User: The target is a glutaredoxin domain-containing protein from Flavobacteriales, and the binder is a nanobody. How does the starting design sit on it?

Target: MKYELYVGENCHDCKKVCRTIVEMRLDIPVKNIDKGEIPPIDLFIFPALITTDGDLKAYGMDIVHFLKDQRNKAPRLSIFHRLMNFVREHC

Starting nanobody: QVQLQESGGGLVQPGGSLRLSCAASGDISIYNLLGWYRQSPGKQRELVATISKKGRAYHVYSVKGRFTISRENAKNAWYLQMNSLKPEDTGVYYCHAQYGRSVPSWGQGTQVTVSS

Computed backbone of the complex, before any changes:
């Protein structure tokens, strides 16, 4: 099952959830509605985690609980560089 | 803009139940998102549950399995059934309604106190 994370600008919880995604090495695209991204369903609370089919899984910091239940292990030697760049660019 | 009125709050012992109601002054069938938020003293208002126009419910982790949001468009009302209440559920509960990306409507709040 593939997920997408929808975020907005000036969203503290969005930044925290984005950081969790990268730290857990999850392959979840981050889409910013304030940069023109259009979600497949109406979303009014951010951040929002949805499936690519438009099924809402969680809002806000509750996403962290959901993702920890889905946790995977993946060793990466350069994760620190990727984390910093990813958070700045997408969040 | 629709006006919202909460009712059903009160004092209850741990393990007890309460049912909150939100009555709206107008037609709620058009609202994309109806919800309940709560605020404990000294904390930020937090989401508890939402229900979409088509009746899809979302409950935050801390209340999942204990709370149930529901929606009655014909009565211009929605509800929060709260079972197995814990002291951590204590706070002021606000109903919330949003159409599109408009400024949301809020109720005045109803106090829920769970204490032994």
């Amino acid at each position: 099952m593939k997920y997408e994370l929808y975020v907005g600008e000036n969203c503290h919880d969005c930044k925290k959830v984005c950081r969790t995604i990268v730290e857990m090495r999850l392959d979840i695209p981050v889409k910013n509605i304030d940069k023109g991204e259009i979600p497949p369903i109406d979303l009014f609370i951010f951040p929002a985690l949805i499936t690519t089919d438009g099924d809402l899984k969680a809002y806000g910091m509750d996403i962290v609980h959901f993702l920890k239940d889905q946790r995977n292990k993946a060793p990466r030697l350069s994760i620190f560089h990727r984390l910093m760049n990813f958070v700045r660019e997408h969040c | 803009q629709v006006q919202l009125q909460e009712s059903g709050g009160g004092l209850v012992q741990p393990g007890g139940s309460l049912r909150l109601s939100c009555a709206a002054s107008g037609d709620i069938s058009i609202y994309n998102l109806l919800g309940w938020y709560r605020q404990s003293p000294g904390k930020q208002r937090e989401l508890v549950a939402t229900i979409s126009k088509k009746g899809r419910a979302y409950h935050v982790y801390s209340v999942k399995g204990r709370f149930t949001i529901s929606r009655e468009n014909a009565k211009n009302a929605w509800y929060l059934q709260m079972n197995s209440l814990k002291p951590e559920d204590t706070g002021v509960y606000y109903c919330h309604a949003q159409y599109g990306r408009s400024v949301p409507s809020w109720g005045q709040g109803t106090q829920v106190t769970v204490s032994s």

Reply: The modelling cannot place it reliably on the target. All structures and binding effects here are computed, and none of these nanobodies has been made or assayed. Numbering runs sequentially along each chain, without an antibody scheme. Each step mutates the incumbent, meaning the best design so far.

User: What happens with N32K in CDR1 and G100T in CDR3?

Reply: The pair is predicted to improve binding greatly and becomes the incumbent. The nanobody now has a defined pose. K32 lies against the target's loop residues D42 and F44, forming a salt bridge with D42, while T100 only grazes F44. Lysine suits such a spot, with a greasy stem for the ring and a positive tip for the acid, but this step cannot divide the credit.

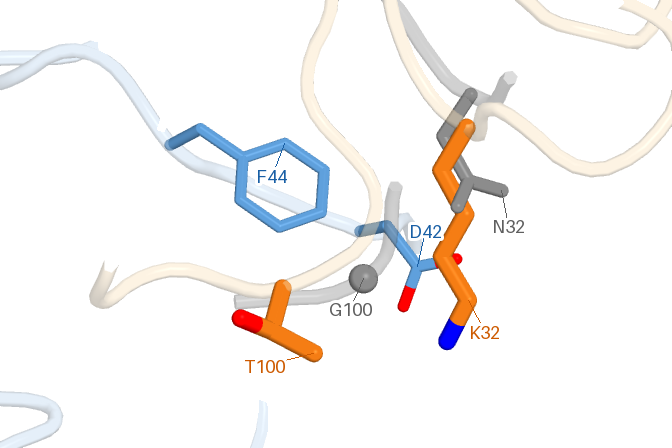
N32K and G100T near target D42 and F44, with old side chains gray, new ones orange and target residues blue. In every panel, a dashed line is a polar contact in that particular model; the text follows the consensus of the predictions, so the two can differ.

User: What about K32N with R56I in CDR2?

Reply: Together they are expected to hurt, so the incumbent stays. N32 still meets target F44 but loses D42, and I56 gives up the arginine's salt bridge to target D55. The binder's L33 and Q98 also stop packing against F44, although Q98 gains a hydrogen bond to its backbone. Losing either charge pair could contribute.

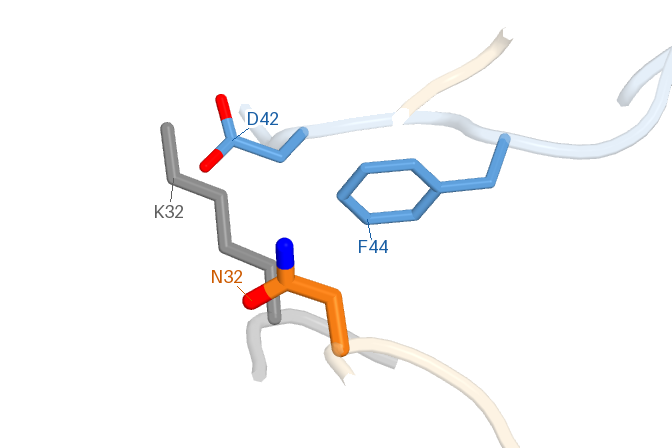
K32N beside target D42 and F44.

User: And T50V in CDR2 with R101L in CDR3?

Reply: These are predicted to impair binding severely and are dropped. V50 skims target I45 and Y59 just as threonine does. R101 reaches target I33, F44 and F46 and pairs with D34, whereas leucine keeps only F44. That loss is a plausible cause, though the missing hydroxyl at 50 may matter too.

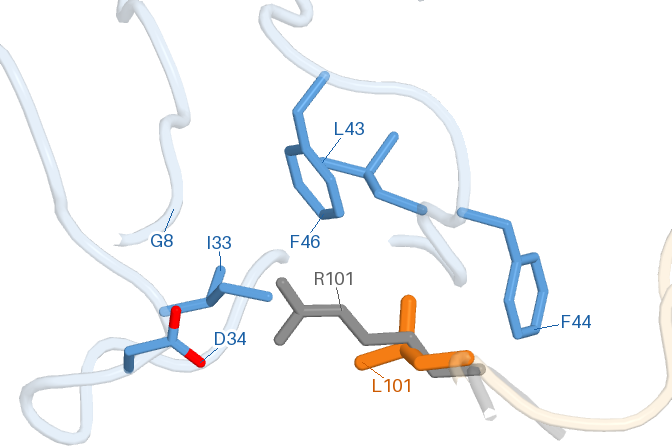
R101L with target I33, D34, F44 and F46.

User: What does A57I do in CDR2?

Reply: It is predicted to leave binding about the same and is not adopted. Neither side chain holds a lasting contact with the target. Elsewhere, the binder's R56 gains packing against target L56, while K32 loses its packing against D42.

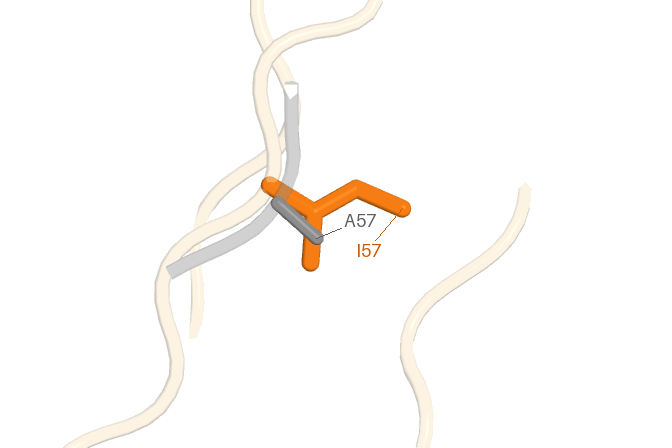
A57I, with no target residue close enough to draw.

User: How about R56M with T100D?

Reply: Little change in binding is expected, and the incumbent stands. Methionine forfeits the salt bridge to target D55, D100 brushes F44 as threonine does, and R101 slips off target F46. Unless the mutations offset each other, the D55 bridge looks dispensable here, which points toward K32N as the source of the earlier setback with R56I.

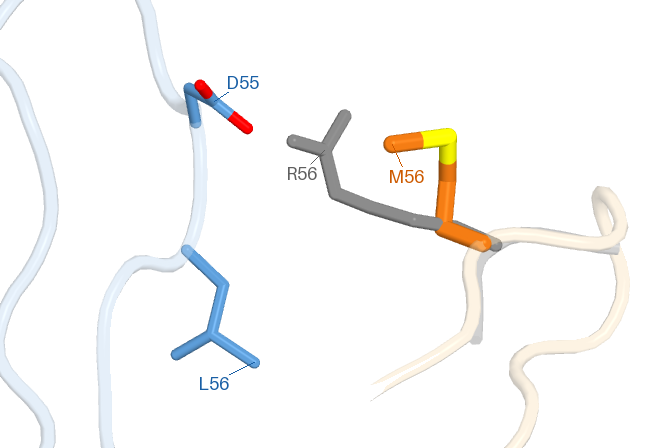
R56M near target D55 and L56.

User: What if CDR3 takes Y99V and R101Y?

Reply: That is expected to hurt badly, and neither is kept. V99 loses the tyrosine's faint touch on target F44. Y101 preserves the packing against target I33, F44 and F46, but cannot form a salt bridge with D34. Packing alone may be insufficient at 101, although Y99V could share the blame.

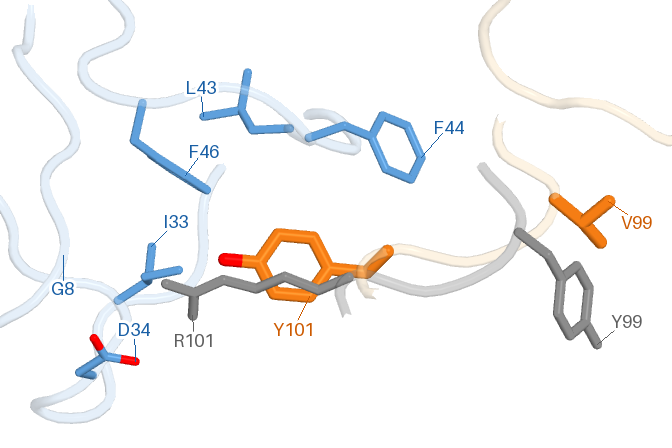
R101Y and Y99V near target I33, D34, F44 and F46.

User: And R56K together with A57I?

Reply: This combination is predicted to improve binding and becomes the incumbent. K56 retains the salt bridge to target D55, I57 stays clear of the target, and the binder's V60 loses contact with target D62. Since A57I alone is neutral, the lysine or the pairing presumably accounts for the gain, but the contacts do not show how.

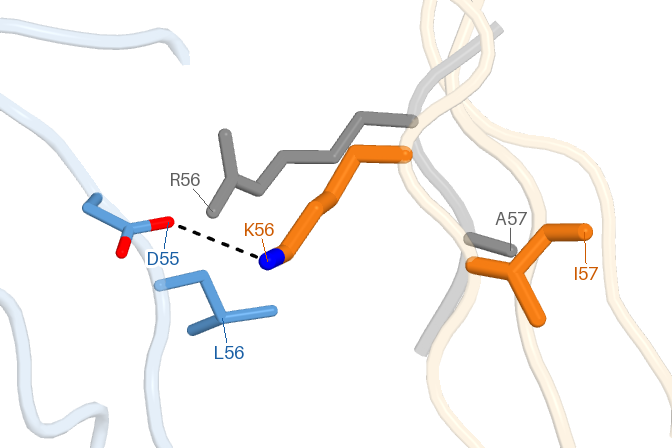
R56K and A57I near target D55 and L56.

User: What comes of L33V in CDR1?

Reply: It is expected to hurt, so leucine stays. L33 spans target F44 and I45, while the shorter valine reaches only F44. V60 regains target D62, evidently without making up the difference. This hydrophobic stretch of loop seems to reward leucine's reach.

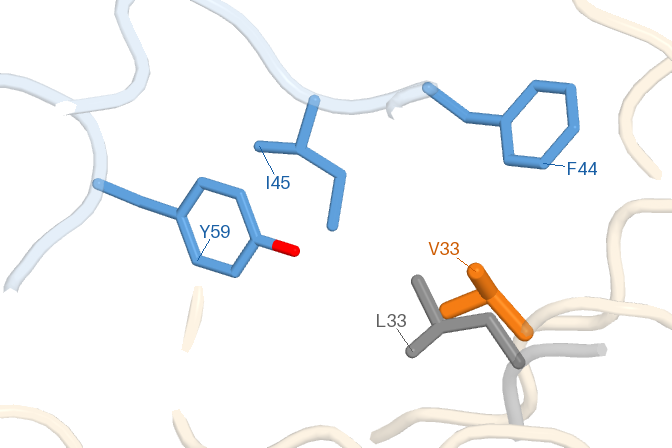
L33V with target F44, I45 and Y59.

User: What about K32V by itself?

Reply: Alone, it is predicted to impair binding sharply and is discarded. Valine keeps target F44 but loses D42, and the pose shifts. The binder's K54 takes over the bridge to D42, and its V60 and Y61 pick up target D62 and D69, while K56 loses D55 and Q98 loses F44. I infer that K32 helps set the nanobody's position, and that another lysine reaching D42 is no substitute.

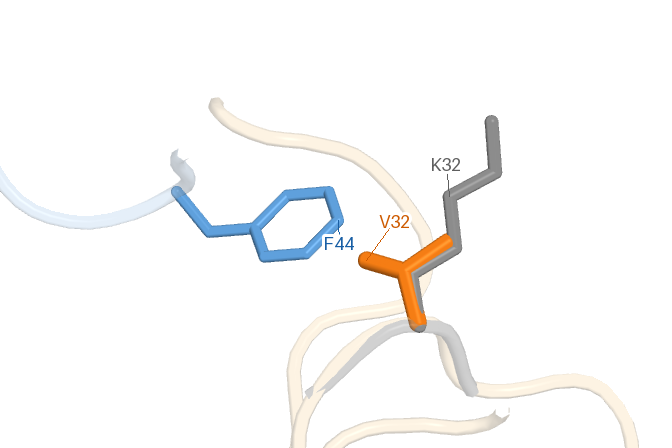
K32V near target F44, with the old binder laid onto the new pose.

User: How does T50I fare?

Reply: It is expected to hurt a great deal, so T50 remains. Isoleucine turns threonine's glancing contact with target I45 and Y59 into real packing, and V60 meets target D62. Those added contacts do not explain the loss. Threonine's particular size and polarity may simply fit better.

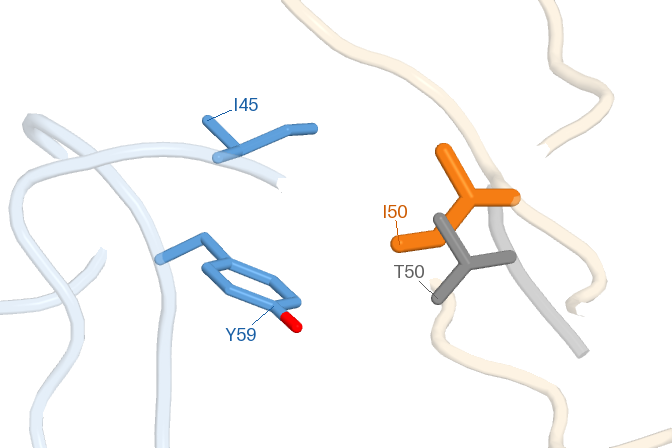
T50I beside target I45 and Y59.

User: And two alanines, K32A and T100A?

Reply: The pair is predicted to impair binding and is set aside. A32 touches target F44 but loses D42, and A100 remains at the fringe of F44. V60 gains target D62, and Q98 hydrogen-bonds to the F44 backbone. The lost salt bridge is the likeliest cause, consistent with the asparagine and valine variants at 32, though T100A is not separated out.

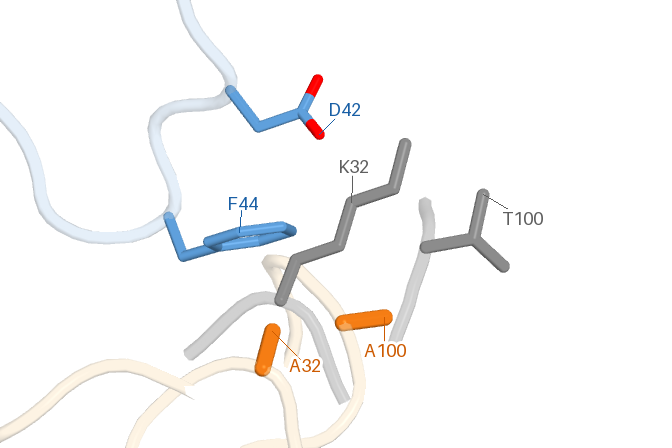
K32A and T100A near target D42 and F44.

User: What does H59M do in CDR2?

Reply: It is expected to hurt substantially, and histidine is retained. Both residues make only marginal contact with D62 on the target's helix, and V60 again gains contact there. The contacts leave this large effect unexplained.

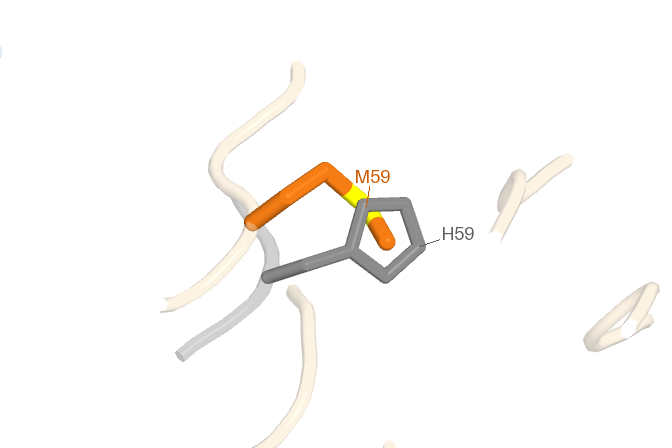
H59M, with no target residue near enough to draw.

User: What about Q98L in CDR3?

Reply: Leucine here is predicted to impair binding, so Q98 stays. Both side chains rest against target F44, but in the variant K32 loses its packing against D42, while V60 gains D62. A more hydrophobic neighbour for F44 brings no benefit, perhaps because it disturbs the arrangement around K32.

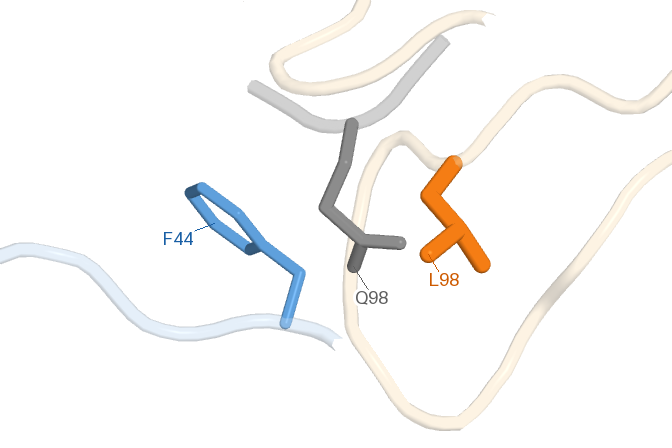
Q98L against target F44.

User: And R101F on its own?

Reply: That mutation is expected to hurt heavily and is not kept. In this incumbent's model, R101 only grazes target F44, whereas phenylalanine lies against both F44 and F46, so these contacts do not account for the result. However, leucine, tyrosine and phenylalanine all remove a charge that reaches target D34 in the earlier incumbent, which suggests that the charge matters.

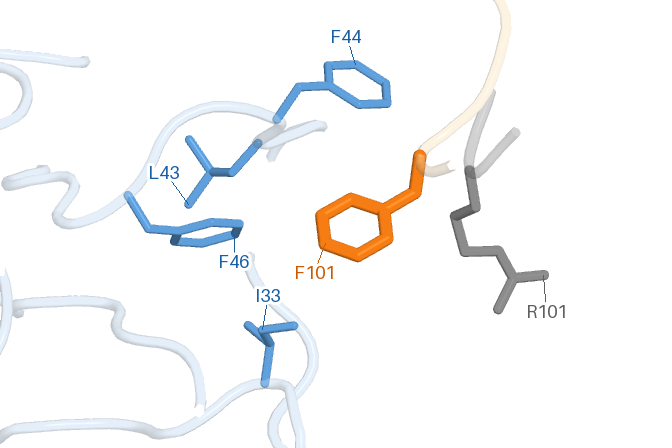
R101F with target I33, F44 and F46.

User: How do L33I and T50N do together?

Reply: They are predicted to impair binding markedly, and the incumbent holds. The binder's I33 keeps target F44 but loses I45, as valine does, hinting that early branching fits poorly here. N50 skims target I45 and Y59 much like threonine. Both positions are sensitive to single mutations, so either could be responsible.

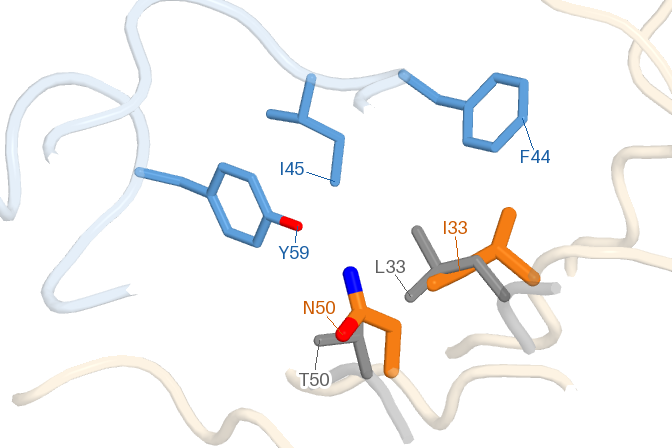
L33I and T50N near target F44, I45 and Y59.

User: What happens with Y58K in CDR2?

Reply: It is expected to hurt severely, so tyrosine stays. The binder's Y58 lies along target L56 and the strand residues A58 and Y59, hydrogen-bonding to the Y59 backbone and to D62. With lysine, the nanobody can no longer be placed reliably. A flexible, charged chain probably cannot replace a broad ring that both packs and hydrogen-bonds.

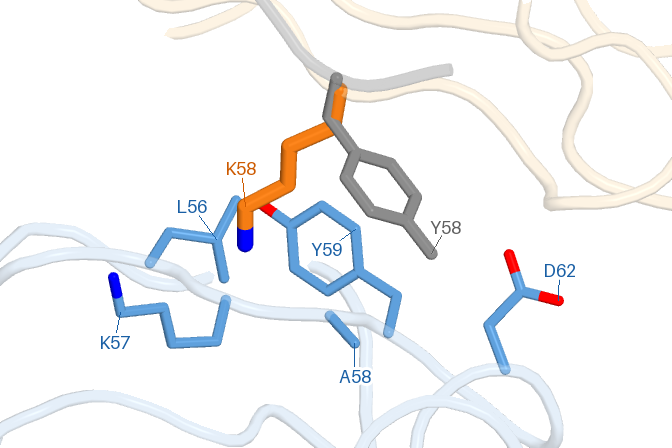
Y58K laid onto the earlier design's pose, with target L56, K57, A58, Y59 and D62.

User: And P104Q in CDR3?

Reply: It is predicted to improve binding and becomes the incumbent. Neither proline nor glutamine makes a persistent target contact, so the effect appears indirect. Removing proline's backbone constraint might let CDR3 settle more favorably, but that is conjecture.

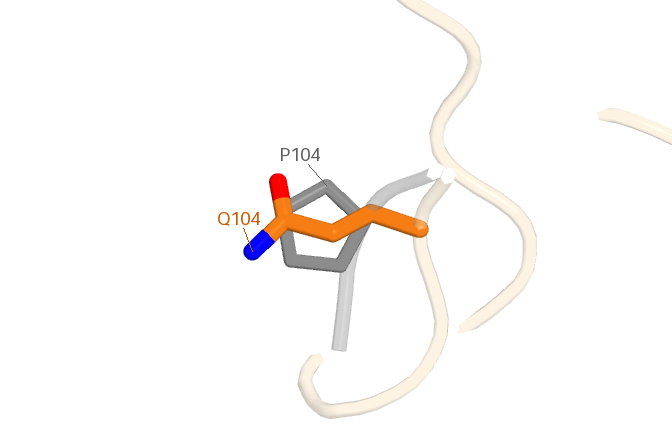
P104Q, with no target residue within drawing range.

User: Which design is best overall?

Reply: The one carrying N32K, R56K, A57I, G100T and P104Q. It is predicted to bind far better than the start, with a confidently modelled interface.

Final nanobody: QVQLQESGGGLVQPGGSLRLSCAASGDISIYKLLGWYRQSPGKQRELVATISKKGKIYHVYSVKGRFTISRENAKNAWYLQMNSLKPEDTGVYYCHAQYTRSVQSWGQGTQVTVSS

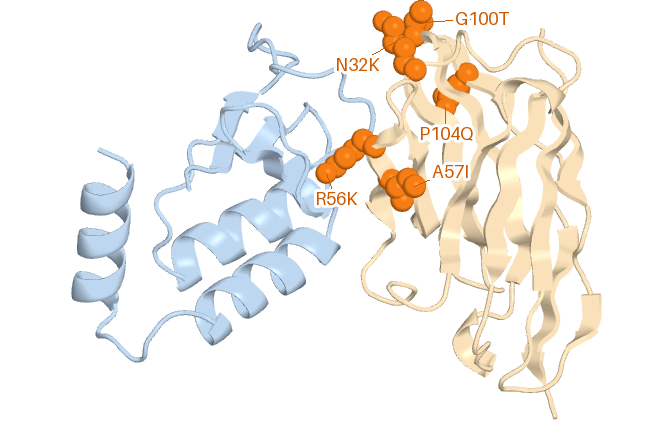
The final complex, with the target pale blue, the binder pale orange and side chains that differ from the start as orange spheres.

User: So what does this target want from a binder?

Reply: The predictions favor well-fitted packing on the target's F44 and I45 loop and its neighbouring strand, with positive charges for the surrounding aspartates. On the binder, that means lysine at 32 for D42 and F44, leucine at 33 for F44 and I45, and glutamine at 98 against F44. Arginine at 101 meets target I33 and D34 in the final model. Tyrosine at 58 appears to anchor the strand and reach D62. Lysine at 56 pairs with D55, though that bridge seems less critical.

The binder's framework contributes too, with L47 against target I45 and Y59, and Y61 touching H65 and hydrogen-bonding through its backbone to D62, although neither is varied here. The predictions also favor keeping T50 and H59 despite their faint contacts, and glutamine over proline at 104.

They argue against removing the charge at 32 or 101, putting valine at 33, or replacing the ring at 58 with lysine. Extra hydrophobic contact is no safe route either: T50I and R101F both add packing, yet both are expected to hurt badly.